A tryptophan lay alongside an arginine on the strands of the target, a HicB-like antitoxin from Hyphomicrobiales, at the site chosen for a 93-residue minibinder. Nothing was tested at the bench: all structures and all effects on binding were computed.

Target sequence: MPSAPKKPPGHSWDVYFVYLEDGEDDSMQVEGCWTAEEAIAKARDALNAYAKSDDDKDQFEIVAVIRSDAEI

Starting binder: MEEIKKAKITGINEKLKKSLNEQDKIIYEALESSEFVIEENSESVEKFEINGYTVEIYAEYKEDSITFKAIVKDKNGKIVKEFAQFIRLRKLQ

Computed backbone of the complex, before any changes:
């Protein structure tokens, strides 16, 4: 069994979202994803990790995701 | 008579556009000047060129949501950019 890869396979993604409370926008970078769907899932998990209750979960809306790693 | 719902895929969030690098801005601005129409319960694939890049659009309209994915290839066919936009359509506004 491999103990740990040095770098996860996949691409780097920038995920853009807005906070529903005040409409402020922000972004985060997610690594090691092959698809936009994977990147969104990781971003949702990261954002919801700060939720203190069920009422605080999903208080954001993901509006776009862009693959950010260089290919040239 | 059966109504076929259609949606236009226009616009990219203006605040998001201001956060993008120059290459991404060029692509988004070209997409904003274009109108893409997709029917409900449909998937579409469209291809066109912008500034020497080939842009492949994959869109899916299901229920009240549209997933819009763009893959940008250079003149050699190498993927140099990929992004997706998620649009929720509101029927009761």
């Amino acid at each position: 069994m491999p103990s740990a890869p040095k770098k996860p396979p996949g691409h780097s993604w920038d995920v853009y979202f807005v906070y529903l409370e005040d409409g402020e926008d922000d972004s985060m970078q997610v690594e090691g994803c092959w698809t936009a769907e994977e990147a969104i899932a990781k971003a949702r998990d990261a954002l919801n990790a700060y939720a203190k209750s069920d009422d605080d979960k999903d208080q954001f809306e993901i509006v776009a995701v862009i693959r950010s790693d260089a290919e040239i | 008579m059966e109504e076929i719902k259609k949606a236009k895929i226009t616009g990219i969030n203006e605040k998001l556009k201001k956060s993008l690098n120059e290459q991404d801005k060029i692509i988004y601005e070209a997409l904003e000047s274009s109108e893409f129409v997709i029917e409900e319960n449909s998937e579409s694939v469209e291809k066109f060129e912008i500034n020497g890049y080939t842009v492949e659009i994959y869109a899916e309209y299901k229920e009240d949501s549209i997933t819009f994915k763009a893959i940008v290839k250079d003149k050699n066919g190498k993927i140099v950019k990929e992004f997706a936009q998620f649009i929720r359509l509101r029927k009761l506004q």

At the outset, the binder's fourth strand paired with a target strand, making backbone hydrogen bonds from Glu82 to the target's Arg67 and from Ala84 to its Val65. Glu82 also lay against the target's Trp13 and formed a salt bridge with Arg67, while the binder's first helix reached target residues Tyr16 and Asp25. Every swap below was made in the binder, starting from the best design so far.

The first step, Asp24Leu, was predicted to strengthen binding and was kept. Aspartate, in the first helix, had only grazed the target's Ile66, whereas leucine packed against it. The binder's Gln23 also settled onto Ile66. A hydrocarbon side chain can cover isoleucine without the cost of stripping water from a charge, which probably explained the gain.

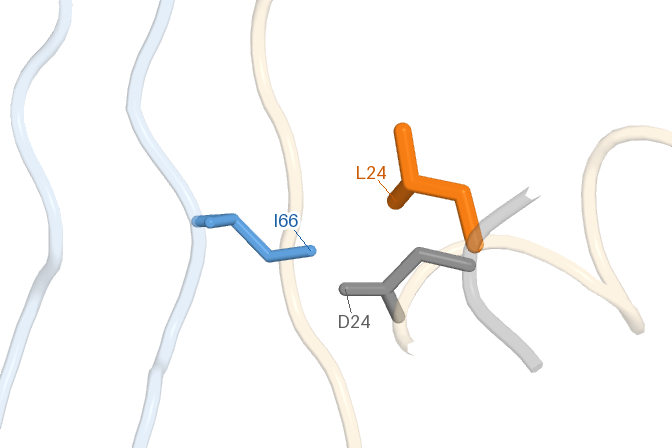
Asp24Leu beside the target's Ile66, with the old side chain in gray, the new one in orange and target residues in blue. Throughout, dashed lines are the polar contacts of just the one model drawn; the text follows the consensus of the predictions, so the two can differ.

With Glu82Ala, predicted binding was far weaker, and the swap was dropped. Glutamate had rested on the target's Trp13 and Arg67; with alanine, the binder could not be placed reliably. Alanine can still pair through its backbone, so the missing side chain was the likely cause.

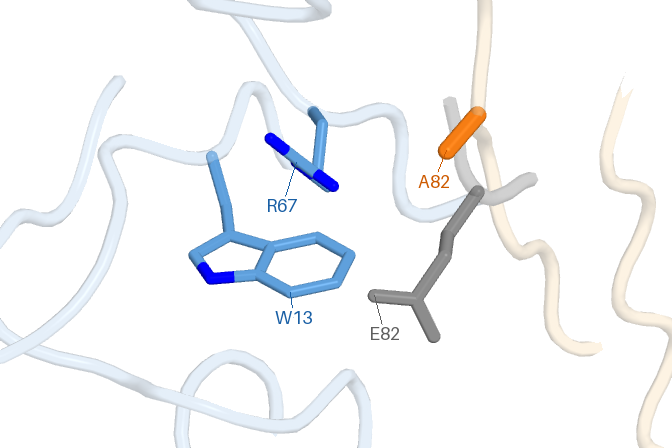
Glu82Ala with the target's Trp13 and Arg67.

Ile79Leu ranked lower and was also set aside. Isoleucine, in the loop before the fourth strand, had just brushed the target's Arg67, and the leucine variant gave no trustworthy bound structure. So faint a contact did not explain the loss.

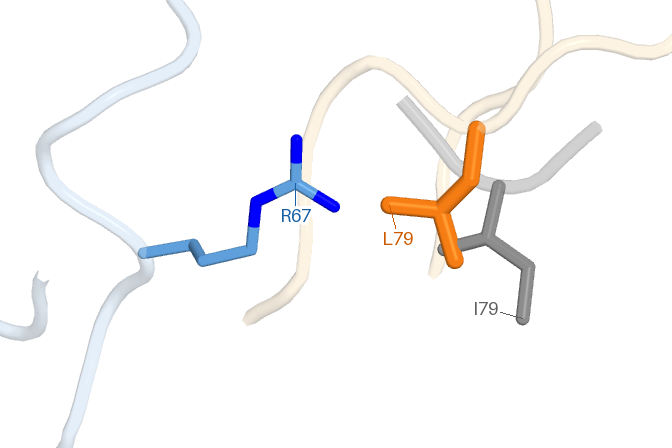
Ile79Leu near the target's Arg67.

The next step combined Leu16Val, Gln23Tyr and Glu82Ser, and was computed to be highly unfavorable. The original residues had rested on the target's Tyr16, its Ile66, and its Trp13 and Arg67, respectively. The variant's position on the target was uncertain, and it was discarded. Shortening residue 82 might have been enough, as with alanine, but the three effects could not be separated.

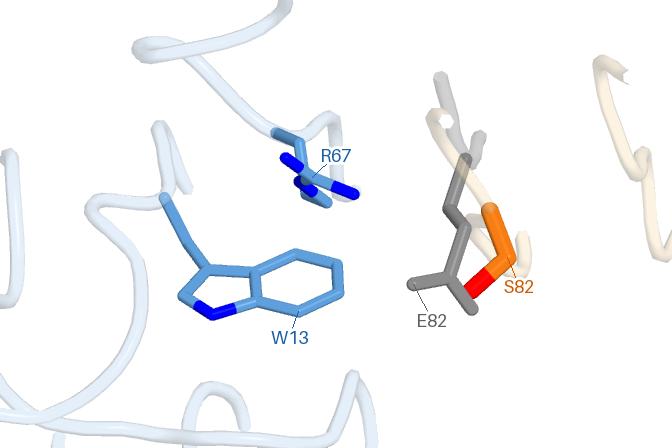
Glu82Ser with the target's Trp13 and Arg67, the variant laid onto the earlier design's pose.

Glu82Asp made the modelled interaction much weaker, so glutamate stayed. Aspartate kept the negative charge and lacked just one methylene group, yet no dependable docking emerged. Charge alone was evidently insufficient, and the side chain probably needed its full length to lie along the target's Trp13 and Arg67.

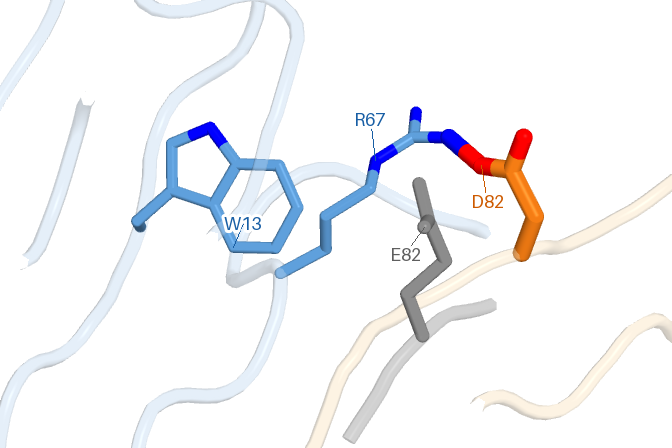
Glu82Asp with the target's Trp13 and Arg67.

Ala84Met ranked higher and became the best design so far. Alanine had contributed only backbone pairing with the target's Val65. Methionine preserved this, packed on Val65, and reached Ala36 and Glu37 in the target's helix. Its long, flexible, nonpolar side chain appeared to fill space that a methyl group had left empty.

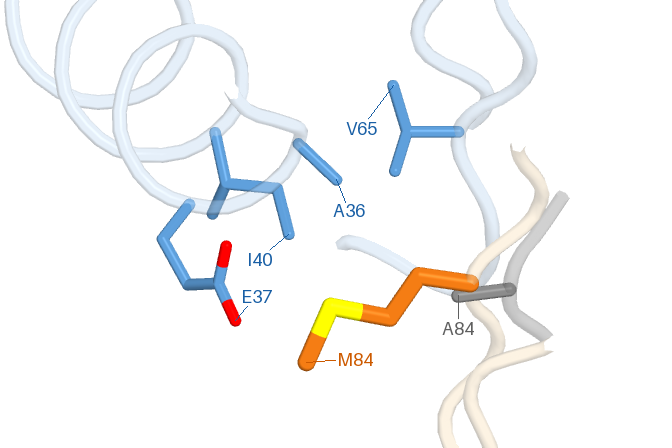
Ala84Met among the target's Ala36, Glu37, Ile40 and Val65.

When Gln23Arg, Lys47Ile and Lys69Arg were made together, predicted binding was stronger, and all three were carried forward. Arg23 retained glutamine's packing on the target's Ile66, adding a salt bridge to Asp14 and a hydrogen bond to the backbone of Arg67. Residue 47, in the first strand, had no lasting target contact in either form, and residue 69, in the third, bridged to the target's Glu37 both before and after. The salt bridge from Glu82 to the target's Arg67 also reappeared. Arg23 was the most plausible contributor, although this step did not isolate it.

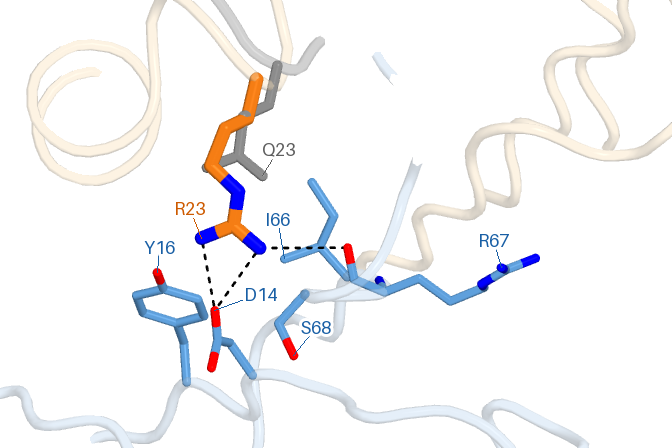
Gln23Arg with the target's Asp14, Tyr16, Ile66 and Arg67.

The combination of Glu2Val, Lys81Leu and Phe83Ala was computed to be favorable and was adopted. Residue 2 stayed clear of the target. Leu81 packed on the target's Ile72 as lysine had, without lysine's hydrogen bond to that residue's backbone. Ala83 kept phenylalanine's contact with the target's Ile66 but gave up Ala64, which the binder's Leu20 now touched. The binder's Ile26 and Val72 also gathered around the target's Ile72, while Arg69 lost its salt bridge and Met84 its packing on Val65. Removing the ring may have let the helix settle closer, but the credit belonged to the set.

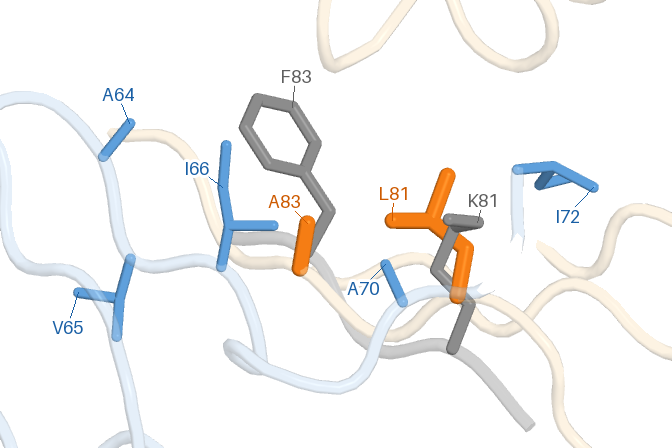
Lys81Leu and Phe83Ala with the target's Ala64, Ile66, Ala70 and Ile72.

Asn13Ser, Ala83Leu and Arg88Gly together ranked far lower, and the set was rejected. In the loop before the first helix, Ser13 formed hydrogen bonds to the target's Asp25, where asparagine had only skimmed Val18 and Gly23. Leu83 still touched the target's Ile66, but the binder's Leu20 left Ala64 and its Val72 left Ile72. Gly88 lost arginine's salt bridge to the target's Glu61, though Arg69 regained its own to Glu37. Crowding at 83 and a flexible, uncharged residue at the strand's end were both possible causes.

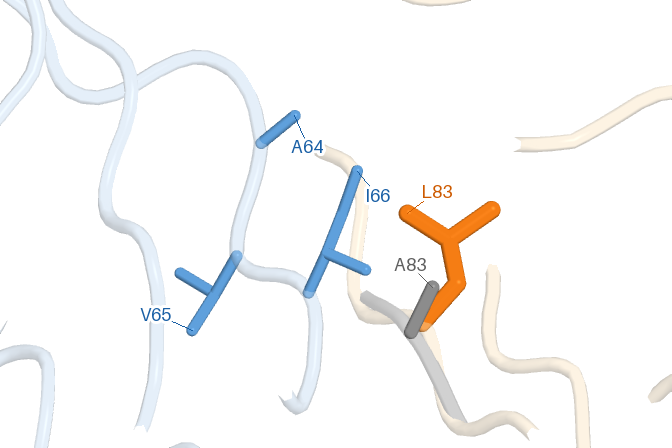
Ala83Leu with the target's Ala64, Val65 and Ile66.

Asn13Ser was then paired with Gln85Leu. The modelled interaction got stronger, and both swaps were retained. Serine again replaced asparagine's glancing contacts with hydrogen bonds to the target's Asp25, from backbone and side chain, a common way for a loop to hold a carboxylate. Residue 85 remained at the fringe of the target's Val63 and Ala64. Leu81 gained contact with the target's Ala70, and Leu16 lost contact with Val63. Serine offered the clearer explanation, without being proven responsible, and the previous step's loss now seemed more likely to lie with Leu83 or Gly88.

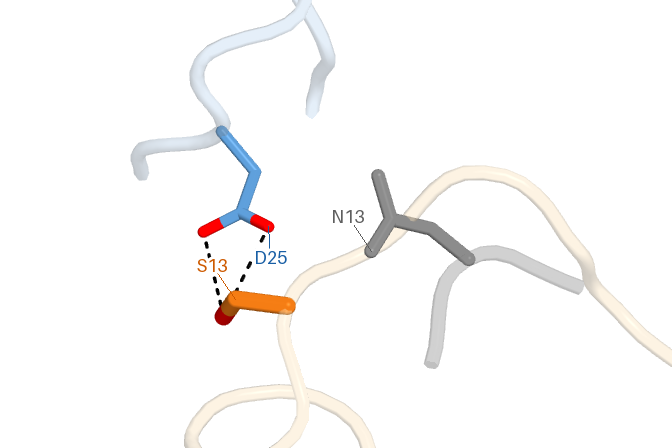
Asn13Ser beside the target's Asp25, with the old binder laid onto the new pose.

A step joining Val80Asn, Glu82Gln and Arg88Lys was predicted to weaken binding and was not kept. Asn80 still touched the target's Ile72 and bonded to the backbone of Glu71, but lost valine's packing and backbone pairing there. Gln82 held glutamate's place on the target's Trp13 and Arg67, with a hydrogen bond replacing the salt bridge. Lys88 merely lay against the target's Glu61, with which arginine had formed an ion pair. Any of these could have contributed. That the binder stayed docked with glutamine supported the idea that length mattered at 82.

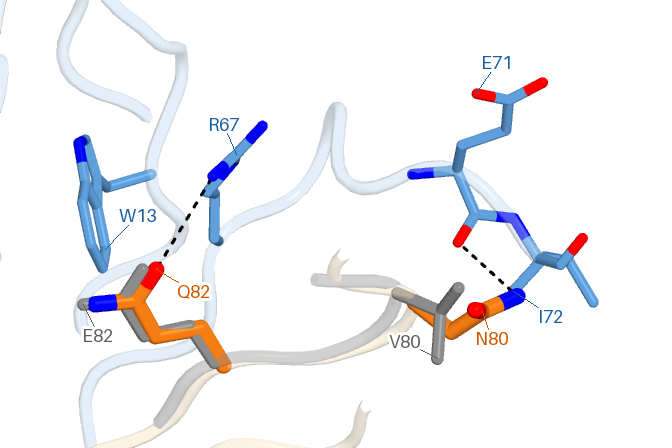
Glu82Gln and Val80Asn with the target's Trp13, Arg67, Glu71 and Ile72.

For Ile12Phe, predicted binding was weaker, and isoleucine remained. This loop residue had packed on the target's Val63. Phenylalanine did so too and reached Val18 as well, but the binder's Ile9 came away from Val63. The ring may have gained its extra contact by disturbing the loop's fit.

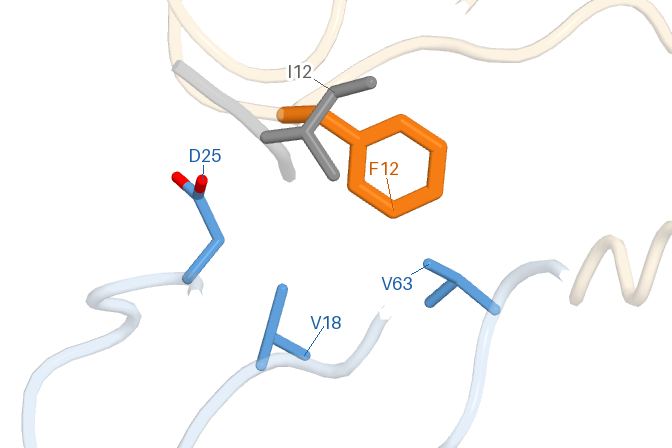
Ile12Phe with the target's Val18, Asp25 and Val63.

Ala83Ser was computed to be unfavorable and was left behind. Both residues touched the target's Ile66. Elsewhere, Arg23 gained a hydrogen bond to the backbone of the target's Arg67 and Leu85 packed on Ala64, while Ile12 slipped off Val63. A likely penalty was a hydroxyl group placed against nonpolar surface with no evident partner.

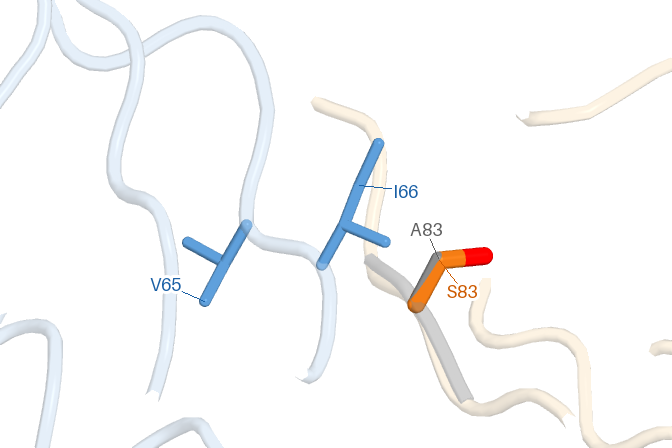
Ala83Ser against the target's Val65 and Ile66.

With Arg69Tyr, Leu81Glu and Met84Asn, the modelled interaction got much weaker, and none was carried forward. Residue 69 had no stable target contact before or after. Leu81 had covered the target's Ala70 and Ile72, whereas glutamate scarcely reached Ala70. Asn84 kept methionine's contact with the target's Ala36 and its backbone pairing with Val65, but brought a polar amide to that nonpolar spot. The binder's Ile12 and Leu20 lost packing too. The two polar replacements were the likely causes, in unknown proportion.

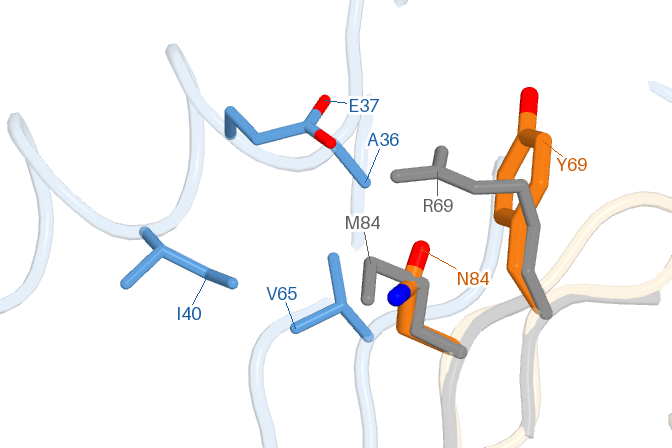
Met84Asn and Arg69Tyr with the target's Ala36, Glu37, Ile40 and Val65.

Ile12Tyr with Arg23Tyr ranked far lower and was discarded. The binder shifted on the target, and neither tyrosine found a lasting contact. Residue 12 left the target's Val63, and residue 23 lost its salt bridge to Asp14, hydrogen bond to Tyr16 and packing on Ile66. The binder's Ile9, Ser13 and Leu16 also lost contacts. Neither position seemed to suit a ring, though the blame could not be divided.

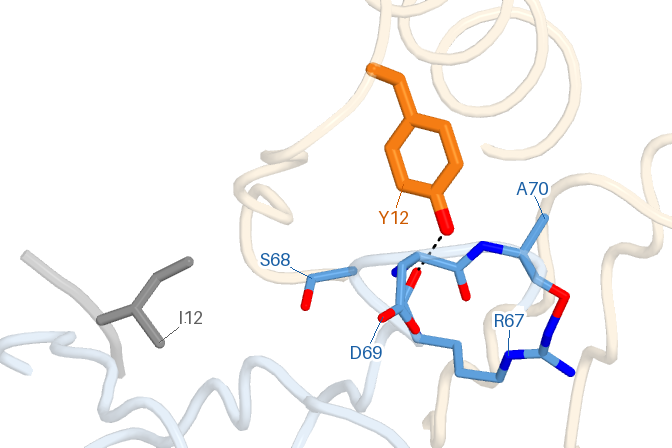
Ile12Tyr with the target's Arg67, Ser68, Asp69 and Ala70, the old binder laid onto the new pose.

Arg23Lys was predicted to weaken binding, so arginine was retained. Lysine packed on the target's Tyr16 and Ile66, but made neither the salt bridge to Asp14 nor the hydrogen bond to Tyr16. The binder's Leu20 and Val80 also lost some packing. Since the charge was unchanged, arginine's advantage probably came from its longer reach and broad guanidinium group, which can serve several partners at once.

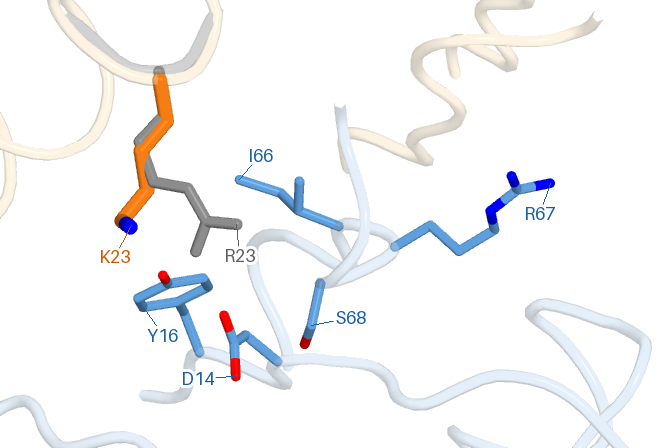
Arg23Lys with the target's Asp14, Tyr16 and Ile66.

Ile57Val left predicted binding essentially unchanged and was not adopted. This position in the second strand had no steady contact with the target in either form, consistent with the neutral result.

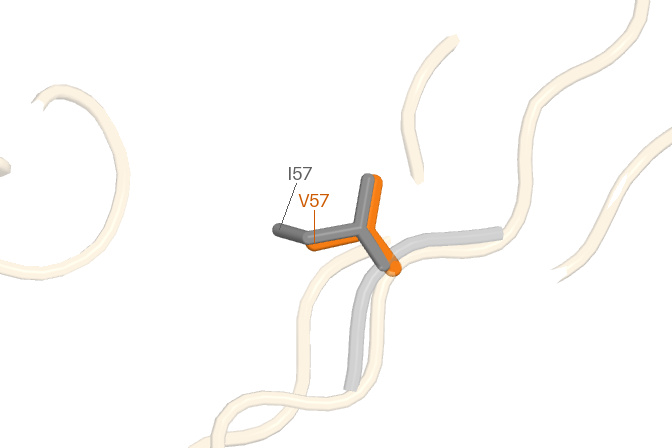
Ile57Val, with no target residue close enough to be drawn.

The best design overall was the one reached with Asn13Ser and Gln85Leu. It also carried Glu2Val, Gln23Arg, Asp24Leu, Lys47Ile, Lys69Arg, Lys81Leu, Phe83Ala and Ala84Met. It ranked far higher than the start, and its interface was predicted with confidence.

Final binder: MVEIKKAKITGISEKLKKSLNERLKIIYEALESSEFVIEENSESVEIFEINGYTVEIYAEYKEDSITFRAIVKDKNGKIVLEAMLFIRLRKLQ

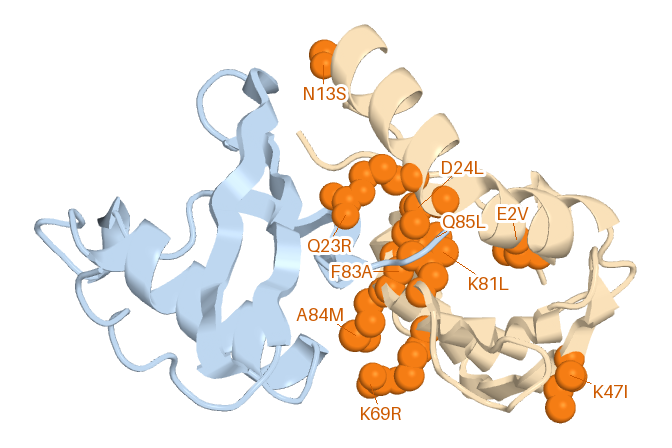
The whole final complex, with the target in pale blue, the binder in pale orange and side chains that differ from the start as orange spheres.

Against this target, the predictions favored a binder strand paired through its backbone at positions 80, 82, 84 and 86 with the target's Glu71, Arg67, Val65 and Val63. Nonpolar side chains lined that pairing: Leu24 and the small Ala83 on the target's Ile66, Met84 toward its Ala36, and Ile9 and Ile12 on its Val63. Val80 and Leu81 covered the target's Ile72, and Phe86, never varied, lay on its Ile40.

The favored polar residues were matched in reach as well as charge, with Glu82 across the target's Trp13 and Arg67, and Arg23 at its Asp14 and Tyr16. Ser13 at the target's Asp25 and Arg88 at its Glu61 also belonged to the best design, though neither was tested alone. The predictions argued against shortening residue 82, and against lysine at 23, a ring at 12, leucine at 79 or serine at 83. On the less certain evidence of combined swaps, they also disfavored tyrosine at 23, bulk at 83, and polar side chains at 80, 81 and 84.